# Mutations in a nanobody modelled against a bacterial acetyltransferase

Target, from a bacterial ribosomal-protein-alanine N-acetyltransferase: MGYKLDKDEIKNGYTTEAVKRGIDIIFNDFKLHRIEANIMPKNKPSLKVVEKLGFYNEGIAYKYLKINGKWEDHIHMVLLNDKV

Starting nanobody: QVQLQESGGGLVQAGGSLRLSCAASGRIDDSYLMGWFRKAPGKEREFVAAILYAINTTYYADSVKGRFAFSRDNAKNTVYLQMNSLKPEDTAVYYCVAVHVFLAYYSNNGEYYYWGQGTQVTVSS

Co-folded model of the target and the binder:
């Protein structure tokens, strides 16, 4: 358990940095002013990542997408690019 | 090194649908952003949609939100752009792009941006 937890924490740090660099590309190279990540409420790891990066919750899309045969709610997480 | 091959473009009437595919020759992992751009005559290349592999989330330009859907098939190392409710304004060459997010920020010349050769989408009125 402890060894797996340490690996998971390292992977989570890598994931956060990968997403941060991806967002920087989207904002700085692609010049978008707004991006939206739609995340299932049960996907806590992805929610933690985007919250760390400054996304804010703009609402819930109930039954937004059908995943594995079930319509799943999604949280609309949004980040704005103040430089455009 | 990643090589990208787009397919699925063509001629369609307004209101119609097309599905673009982009097959990658190299392994695409959680360090990648995959995306679609388009270039119309007389316009600058513009962002259409992207997916960040690290959290499997998709992002869309406002002009296509609600009409286009980005997806991926990891077993086939392929991404797709489902384009519905097409308009004449969607006419463009569509390019698939792959970006290694860490390496792209350590290079000033874009060497880690990999582009396909493009597929033409033409939407007639």
């Amino acid at each position: 358990m402890g060894y797996k937890l340490d690996k998971d924490e390292i992977k989570n740090g890598y994931t956060t940095e990968a997403v941060k660099r991806g967002i920087d590309i989207i904002f700085n190279d692609f010049k978008l002013h707004r991006i939206e990540a739609n995340i299932m409420p049960k996907n806590k790891p992805s929610l933690k990542v985007v919250e760390k990066l400054g996304f804010y919750n703009e609402g819930i899309a109930y039954k937004y997408l059908k995943i594995n045969g079930k319509w799943e709610d999604h949280i609309h997480m949004v980040l704005l690019n103040d430089k455009v | 090194q990643v090589q990208l091959q787009e397919s699925g473009g063509g001629l369609v009437q307004a209101g119609g649908s097309l599905r673009l595919s982009c097959a990658a020759s190299g392994r695409i992992d959680d360090s990648y952003l995959m995306g679609w751009f388009r270039k119309a005559p007389g316009k600058e290349r513009e962002f259409v949609a992207a997916i960040l592999y690290a959290i499997n989330t998709t992002y869309y330009a406002d002009s296509v939100k609600g009409r286009f859907a980005f997806s991926r098939d990891n077993a086939k190392n392929t991404v797709y752009l489902q384009m519905n409710s097409l308009k004449p304004e969607d006419t463009a060459v569509y390019y698939c792009v792959a970006v290694h997010v860490f390496l792209a920020y350590y290079s000033n010349n874009g060497e880690y941006y990999y582009w396909g050769q493009g597929t033409q989408v033409t939407v007639s009125s």

The site comprised a target helix running from Tyr14 to Phe30, the following loop and strand through Ala37, and Val50 on another helix. Along the first helix, nonpolar Val19, Ile25, Ile26 and Phe30 lay among charged residues such as Arg21, Asp24 and Asp29. In the starting binder, CDR1 and CDR3 lay against this helix, CDR2 reached across to the strand, and framework Phe37 and Phe47 met target Phe30.

All structures and changes in binding were predicted computationally, and none was confirmed by measurement. Each design carried binder mutations made on the running best and was compared with it. Numbering is sequential along each chain, not by an antibody scheme.

## The face of the helix

Design 1, p.Ile55His/p.Phe102Ile, ranked worse than the starting nanobody. Binder Ile55 had touched target Val19, while Phe102 had spread across target Tyr14, Glu17, Ala18 and Arg21. The variant could not be placed reliably. A polar group beside valine or the loss of a broad ring may have been responsible.

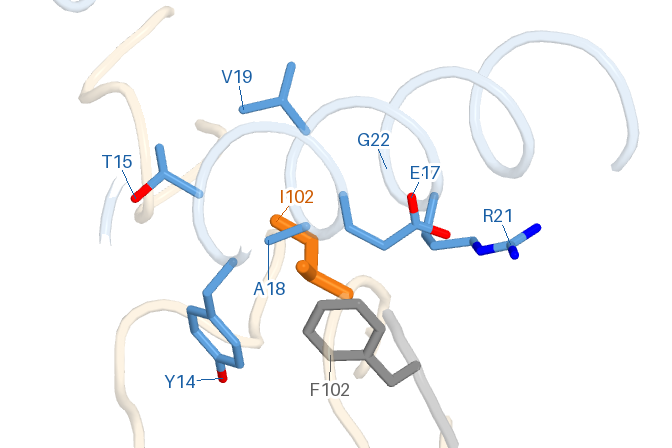
p.Phe102Ile near target Tyr14, Glu17, Ala18 and Arg21, with the variant laid onto the earlier pose, the old side chain gray, the new one orange and target residues blue. Dashes in these pictures mark polar contacts in a single prediction; the text goes by what most predictions agree on, which may be fewer bonds.

With p.Leu33Ile/p.Thr57Ser, design 2 ranked about level and was not kept. Binder Ile33 retained leucine's contacts with target Gly22, Ile26 and Phe30 and added Ile25. Ser57 only grazed target Glu36 and Ala37, where threonine had rested against Ala37, so a gain and a loss may have cancelled.

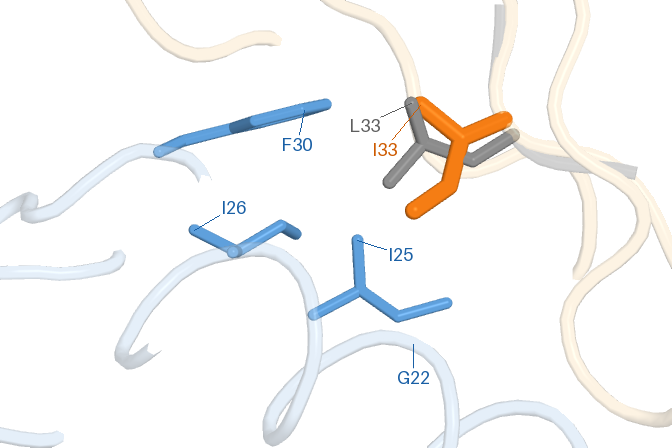
p.Leu33Ile beside target Gly22, Ile25, Ile26 and Phe30.

Design 3 carried p.Leu33Phe/p.Leu52Val and was expected to be a weaker binder. Both binder leucines had lain against target Gly22, whose lack of a side chain lets a partner approach the helix closely. Enlarging one and shortening the other may have spoiled that fit, although no dependable pose emerged.

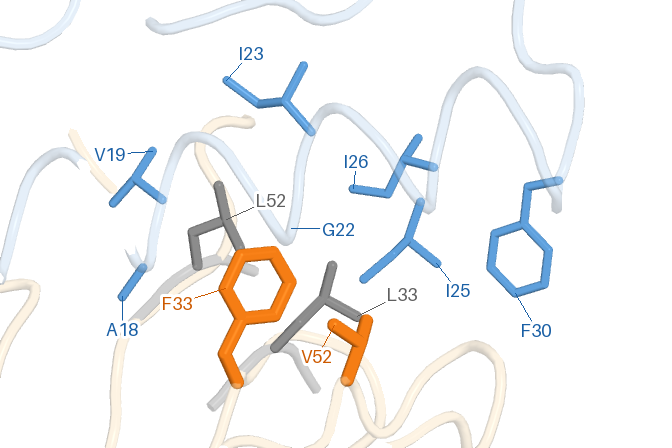
p.Leu33Phe/p.Leu52Val near target Val19, Gly22, Ile26 and Phe30.

The pair p.Leu33Gly/p.Val99Ile also ranked worse, in design 4. Glycine removed the side chain that had covered target Gly22, Ile26 and Phe30, and isoleucine added bulk where binder Val99 had met target Ile25. Lost hydrophobic burial was a plausible cause, but the pose was uncertain and the mutations were not separated.

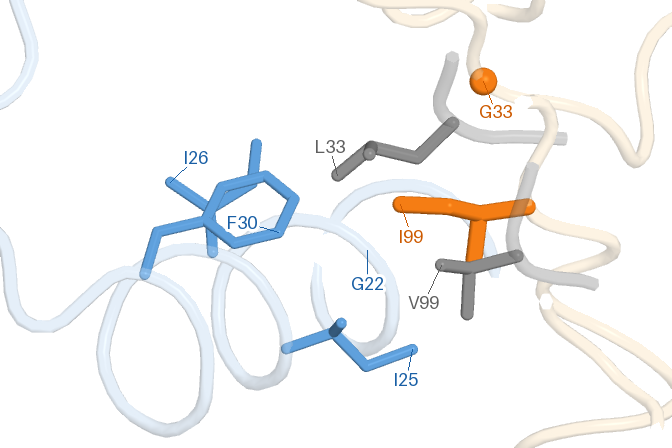
p.Leu33Gly/p.Val99Ile near target Gly22, Ile25, Ile26 and Phe30.

For design 5, p.Ala50Tyr, the ranking was essentially unchanged. Alanine had made no consistent contact, whereas tyrosine reached target Ile26 and Leu32, and binder Thr57 gained a hydrogen bond to the backbone of target Asn38. However, binder Phe47, Leu52 and Tyr59 lost contact with target Phe30, Gly22 and Ile26, respectively. The ring appeared to trade one set of contacts for another and was not retained.

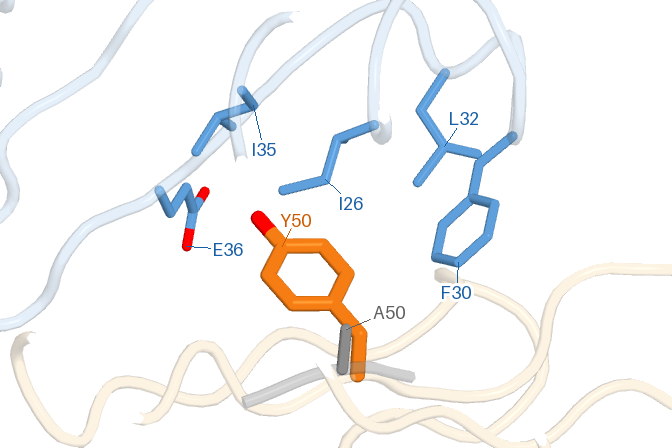
p.Ala50Tyr beside target Ile26, Phe30 and Leu32.

Weaker binding was predicted for design 6, p.Asp30Ile/p.Leu52Trp. Binder Asp30 had only brushed target Ala18, while Leu52 had fitted against target Val19 and Gly22. Tryptophan may have been too large there, but no reliable complex was available to show it.

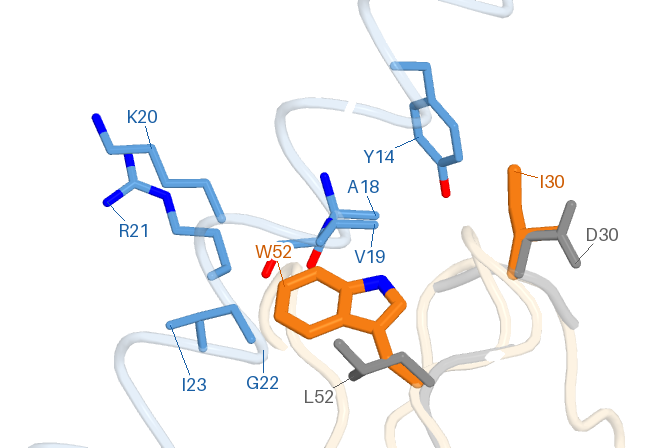
p.Asp30Ile/p.Leu52Trp near target Ala18, Val19 and Gly22, with the variant laid onto the earlier pose.

## The helix and its margins

Design 7, p.Tyr113Phe, ranked much like the running best and was set aside. Binder Tyr113 had touched target Ile25 and hydrogen-bonded to Asp29. Phenylalanine lacks the hydroxyl for that bond, but its placement was uncertain, so the tie was weak evidence that the bond was dispensable.

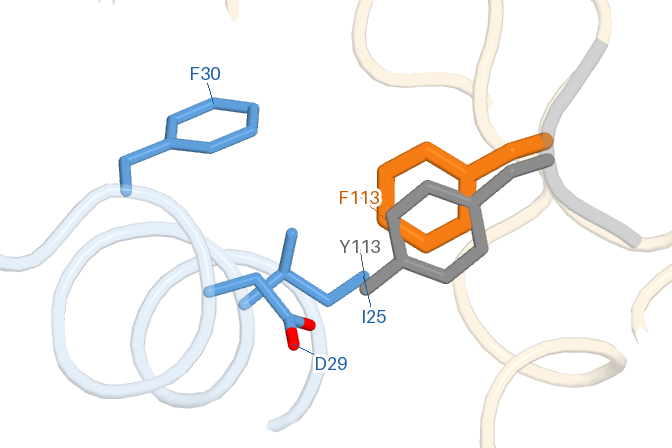
p.Tyr113Phe near target Ile25, Asp29 and Phe30.

On its own, p.Leu33Tyr made design 8 rank worse. It put a large ring with a polar tip where leucine had met target Gly22, Ile26 and Phe30. The pose was unresolved, but together with the phenylalanine and glycine designs, this suggested a preference for a medium-sized aliphatic side chain.

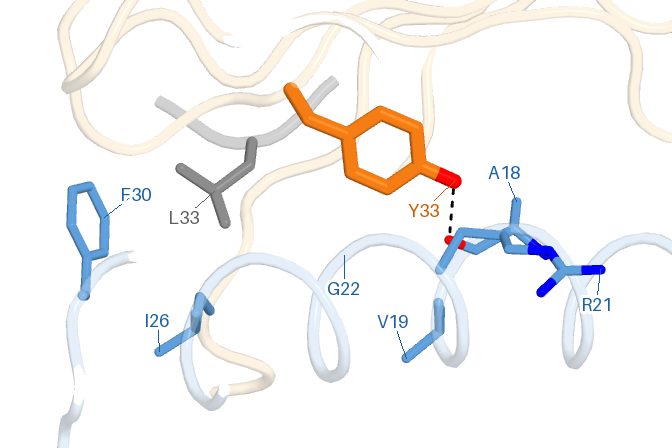
p.Leu33Tyr near target Gly22, Ile26 and Phe30.

Design 9 combined p.Leu52Asp/p.Val99Gln and was expected to bind more weakly. Charged and polar groups replaced binder residues that had covered target Val19, Gly22 and Ile25. No trustworthy pose resulted, perhaps because these surfaces offered little to repay the cost of shedding water.

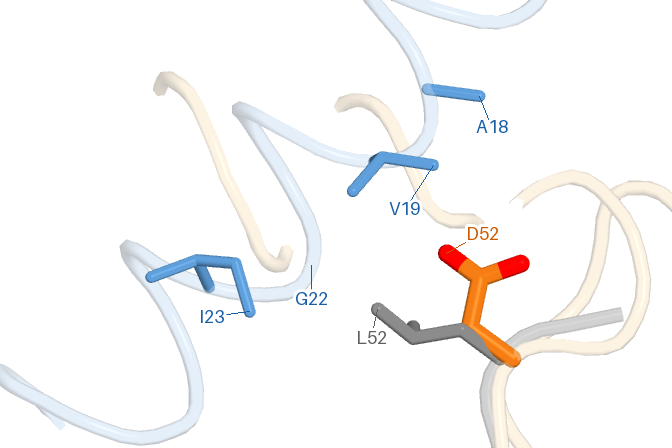
p.Leu52Asp near target Val19 and Gly22, with the variant laid onto the earlier pose.

In design 10, p.Ile55Val ranked worse. Binder Ile55 had leaned on target Val19, and valine is one carbon smaller. Reduced reach may have mattered, though the model did not settle on a clear arrangement.

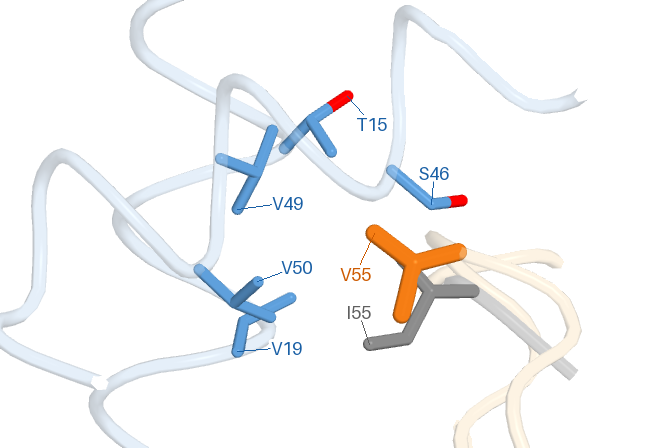
p.Ile55Val near target Thr15, Val19 and Val50.

## The strand and the adjoining hydrophobic patch

Design 11, p.Ala50Tyr/p.Thr57Ser, was expected to be a stronger binder and became the running best. Binder Tyr50 again reached target Ile26 and Leu32. Ser57 exchanged threonine's contact with target Ala37 for a hydrogen bond to the Glu36 backbone, while binder Tyr59 withdrew from target Ile26 and Ile35. Since Tyr50 alone had only tied, serine apparently helped in its presence, perhaps by fitting the strand edge more easily.

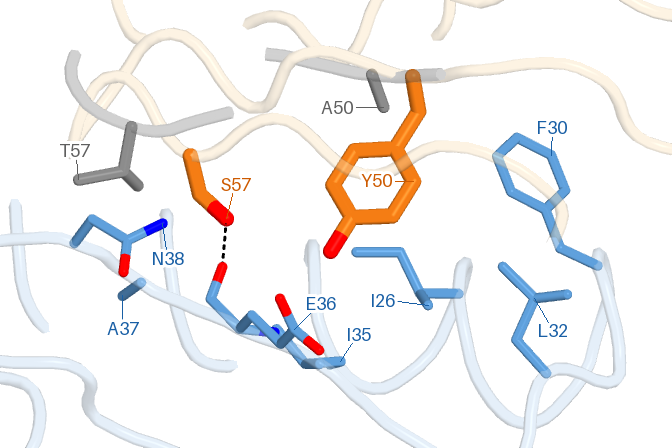
p.Ala50Tyr/p.Thr57Ser beside target Ile26, Leu32, Glu36 and Ala37.

Next, p.Ser57Thr/p.Ser107Val ranked worse as design 12. It restored a methyl group at the binder position bonded to the backbone of target Glu36 and altered Ser107, which had no persistent target contact. With the pose in doubt, neither mutation could be singled out.

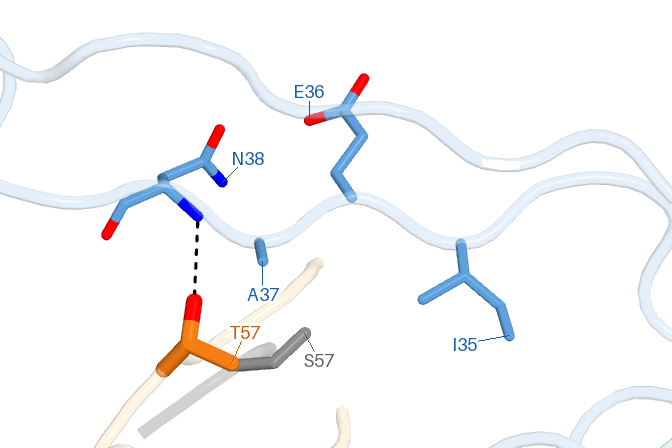
p.Ser57Thr near target Ile35, Glu36, Ala37 and Asn38.

Design 13, p.Tyr50Trp, was predicted to be a weaker binder and could not be positioned with confidence. Tyrosine had occupied the space beside target Ile26 and Leu32, which may have been too narrow for an indole.

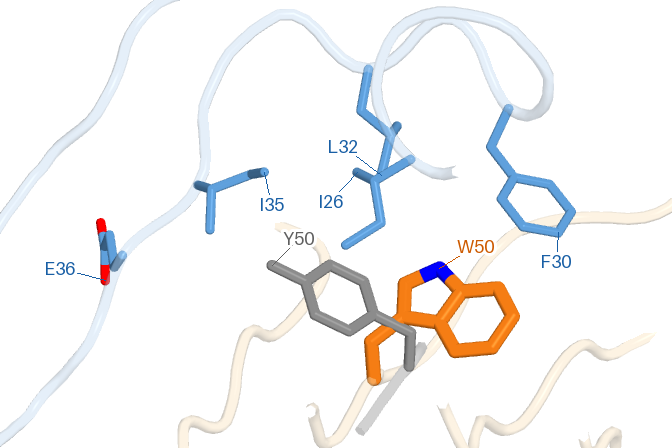
p.Tyr50Trp near target Ile26, Phe30 and Leu32.

Tested alone in design 14, p.Leu33Ile ranked better and was carried forward. In this background leucine had touched only target Ile26 and Phe30, and isoleucine added Gly22 and Ile25. Binder Leu52 shifted from target Gly22 to Ile26. Branching closer to the backbone probably let Ile33 cover the helix more fully at the same size.

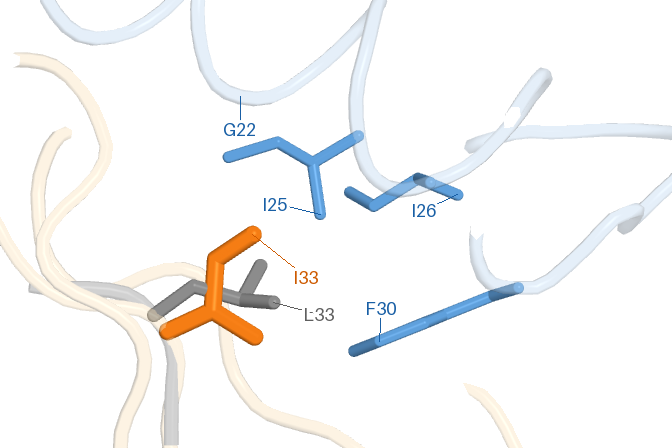
p.Leu33Ile beside target Gly22, Ile25, Ile26 and Phe30.

The single mutation p.Ser57Thr ranked worse in design 15. Threonine kept the bond to the backbone of target Glu36 and added contact with Ala37, but binder Leu52 lost target Ile26 and binder Ile55 lost target Val50. The extra methyl may have nudged CDR2 away, so that a local gain cost packing elsewhere.

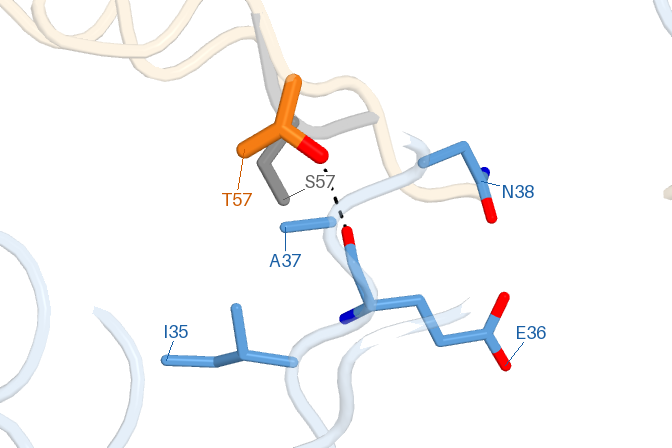
p.Ser57Thr beside target Glu36 and Ala37.

## The acidic end of the helix and its neighbours

Design 16 introduced p.Tyr112Gly, ranked better and became the running best. Neither residue made lasting contact with the target. Elsewhere, binder Tyr106 gained target Arg21 and binder Val101 lost target Ile25. These contacts did not explain the result, although glycine may have let CDR3 settle differently.

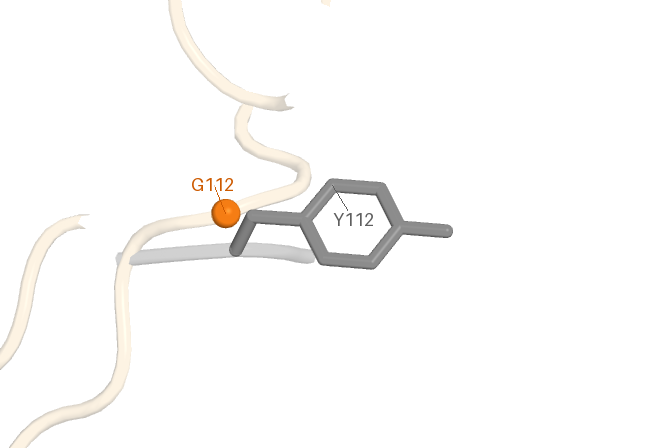
p.Tyr112Gly, with no target residue close enough to be drawn.

Stronger binding was expected for design 17, p.Tyr105Asn/p.Tyr106His, and both mutations were kept. Binder Asn105 gave up tyrosine's contacts with target Arg21 and Asp24. His106 lay against target Asp24 and Asp29 and hydrogen-bonded to the latter, whereas Tyr106 had touched Arg21. Binder Val101 also regained target Ile25. A compact hydrogen-bond donor plausibly suited this acidic patch, but neither mutation was tested alone.

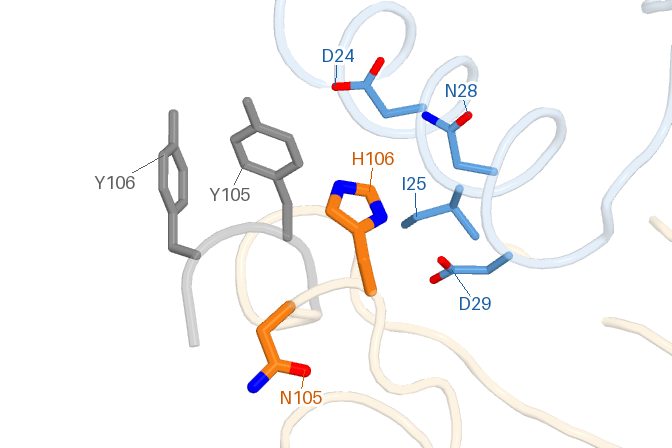
p.Tyr105Asn/p.Tyr106His near target Asp24, Asn28 and Asp29, with the old binder laid onto the new pose.

Design 18, p.Leu52Val/p.Tyr113Trp, ranked far worse. Binder Val52 scarcely reached target Ile26, which leucine had covered. Trp113 spread over target Ile25, Asp29 and Phe30 but lacked tyrosine's hydrogen bond to Asp29. Binder Ile55 and Tyr59 also lost target Val50 and Arg34, respectively. The larger ring apparently could not offset these losses.

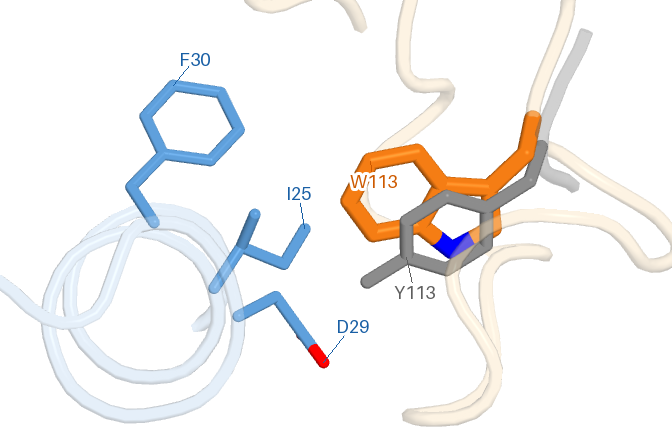
p.Tyr113Trp beside target Ile25, Asp29 and Phe30.

With p.Tyr50Ala/p.His106Asp, design 19 was expected to be a much weaker binder. Binder Ala50 kept contact with target Phe30 but lost Ile26 and Leu32, and Asp106 replaced a hydrogen bond to target Asp29 with a nearby like charge. Binder Tyr59 returned to target Ile26 and Ile35, while Ser57 lost its backbone bond. Poorer packing and charge repulsion may both have contributed.

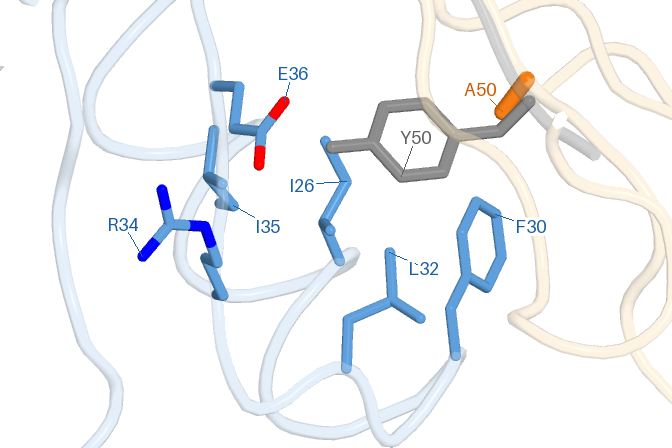
p.Tyr50Ala near target Ile26, Phe30 and Leu32.

## The interface as a whole

The best overall was design 17, carrying p.Leu33Ile/p.Ala50Tyr/p.Thr57Ser/p.Tyr105Asn/p.Tyr106His/p.Tyr112Gly. It ranked far better than the start, and its interface was predicted with confidence.

Final nanobody: QVQLQESGGGLVQAGGSLRLSCAASGRIDDSYIMGWFRKAPGKEREFVAYILYAINSTYYADSVKGRFAFSRDNAKNTVYLQMNSLKPEDTAVYYCVAVHVFLANHSNNGEGYYWGQGTQVTVSS

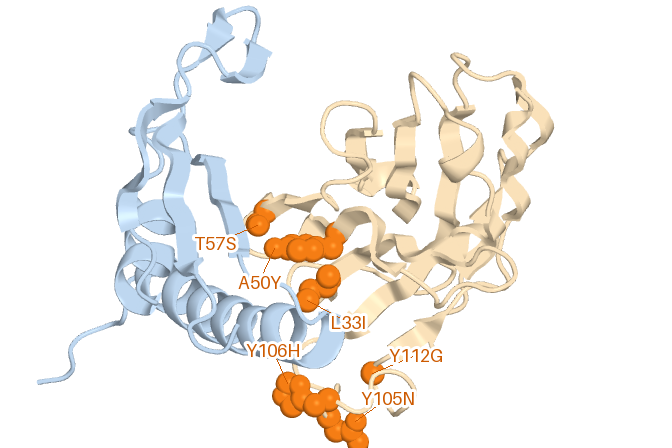
The whole final complex, with the target pale blue, the binder pale orange and side chains that differ from the start shown as orange spheres.

The predictions favored closely fitted nonpolar side chains over target Gly22, Ile25, Ile26, Phe30 and Leu32. Binder Ile33 and Tyr50 covered this patch, supported by Phe37, Phe47, Leu52, Val99 and Val101. Binder Ile55 met target Val19 and Val50, while Phe102 and a hydrogen bond from Ser31 engaged the helix at target Tyr14.

At the margins, the models favored hydrogen-bond donors: a small serine at binder position 57 for the backbone of target Glu36, paired with Tyr50, and His106 and Tyr113 for target Asp29. Glycine at binder position 112 was favored without touching the target.

The predictions disfavored tyrosine at binder position 33, tryptophan at 50, valine at 55 and, in the later designs, threonine at 57. On the less direct evidence of paired mutations, they also argued against phenylalanine or glycine at 33, resizing Leu52, placing polar groups on the nonpolar helix face, and bringing an acidic side chain up to target Asp29.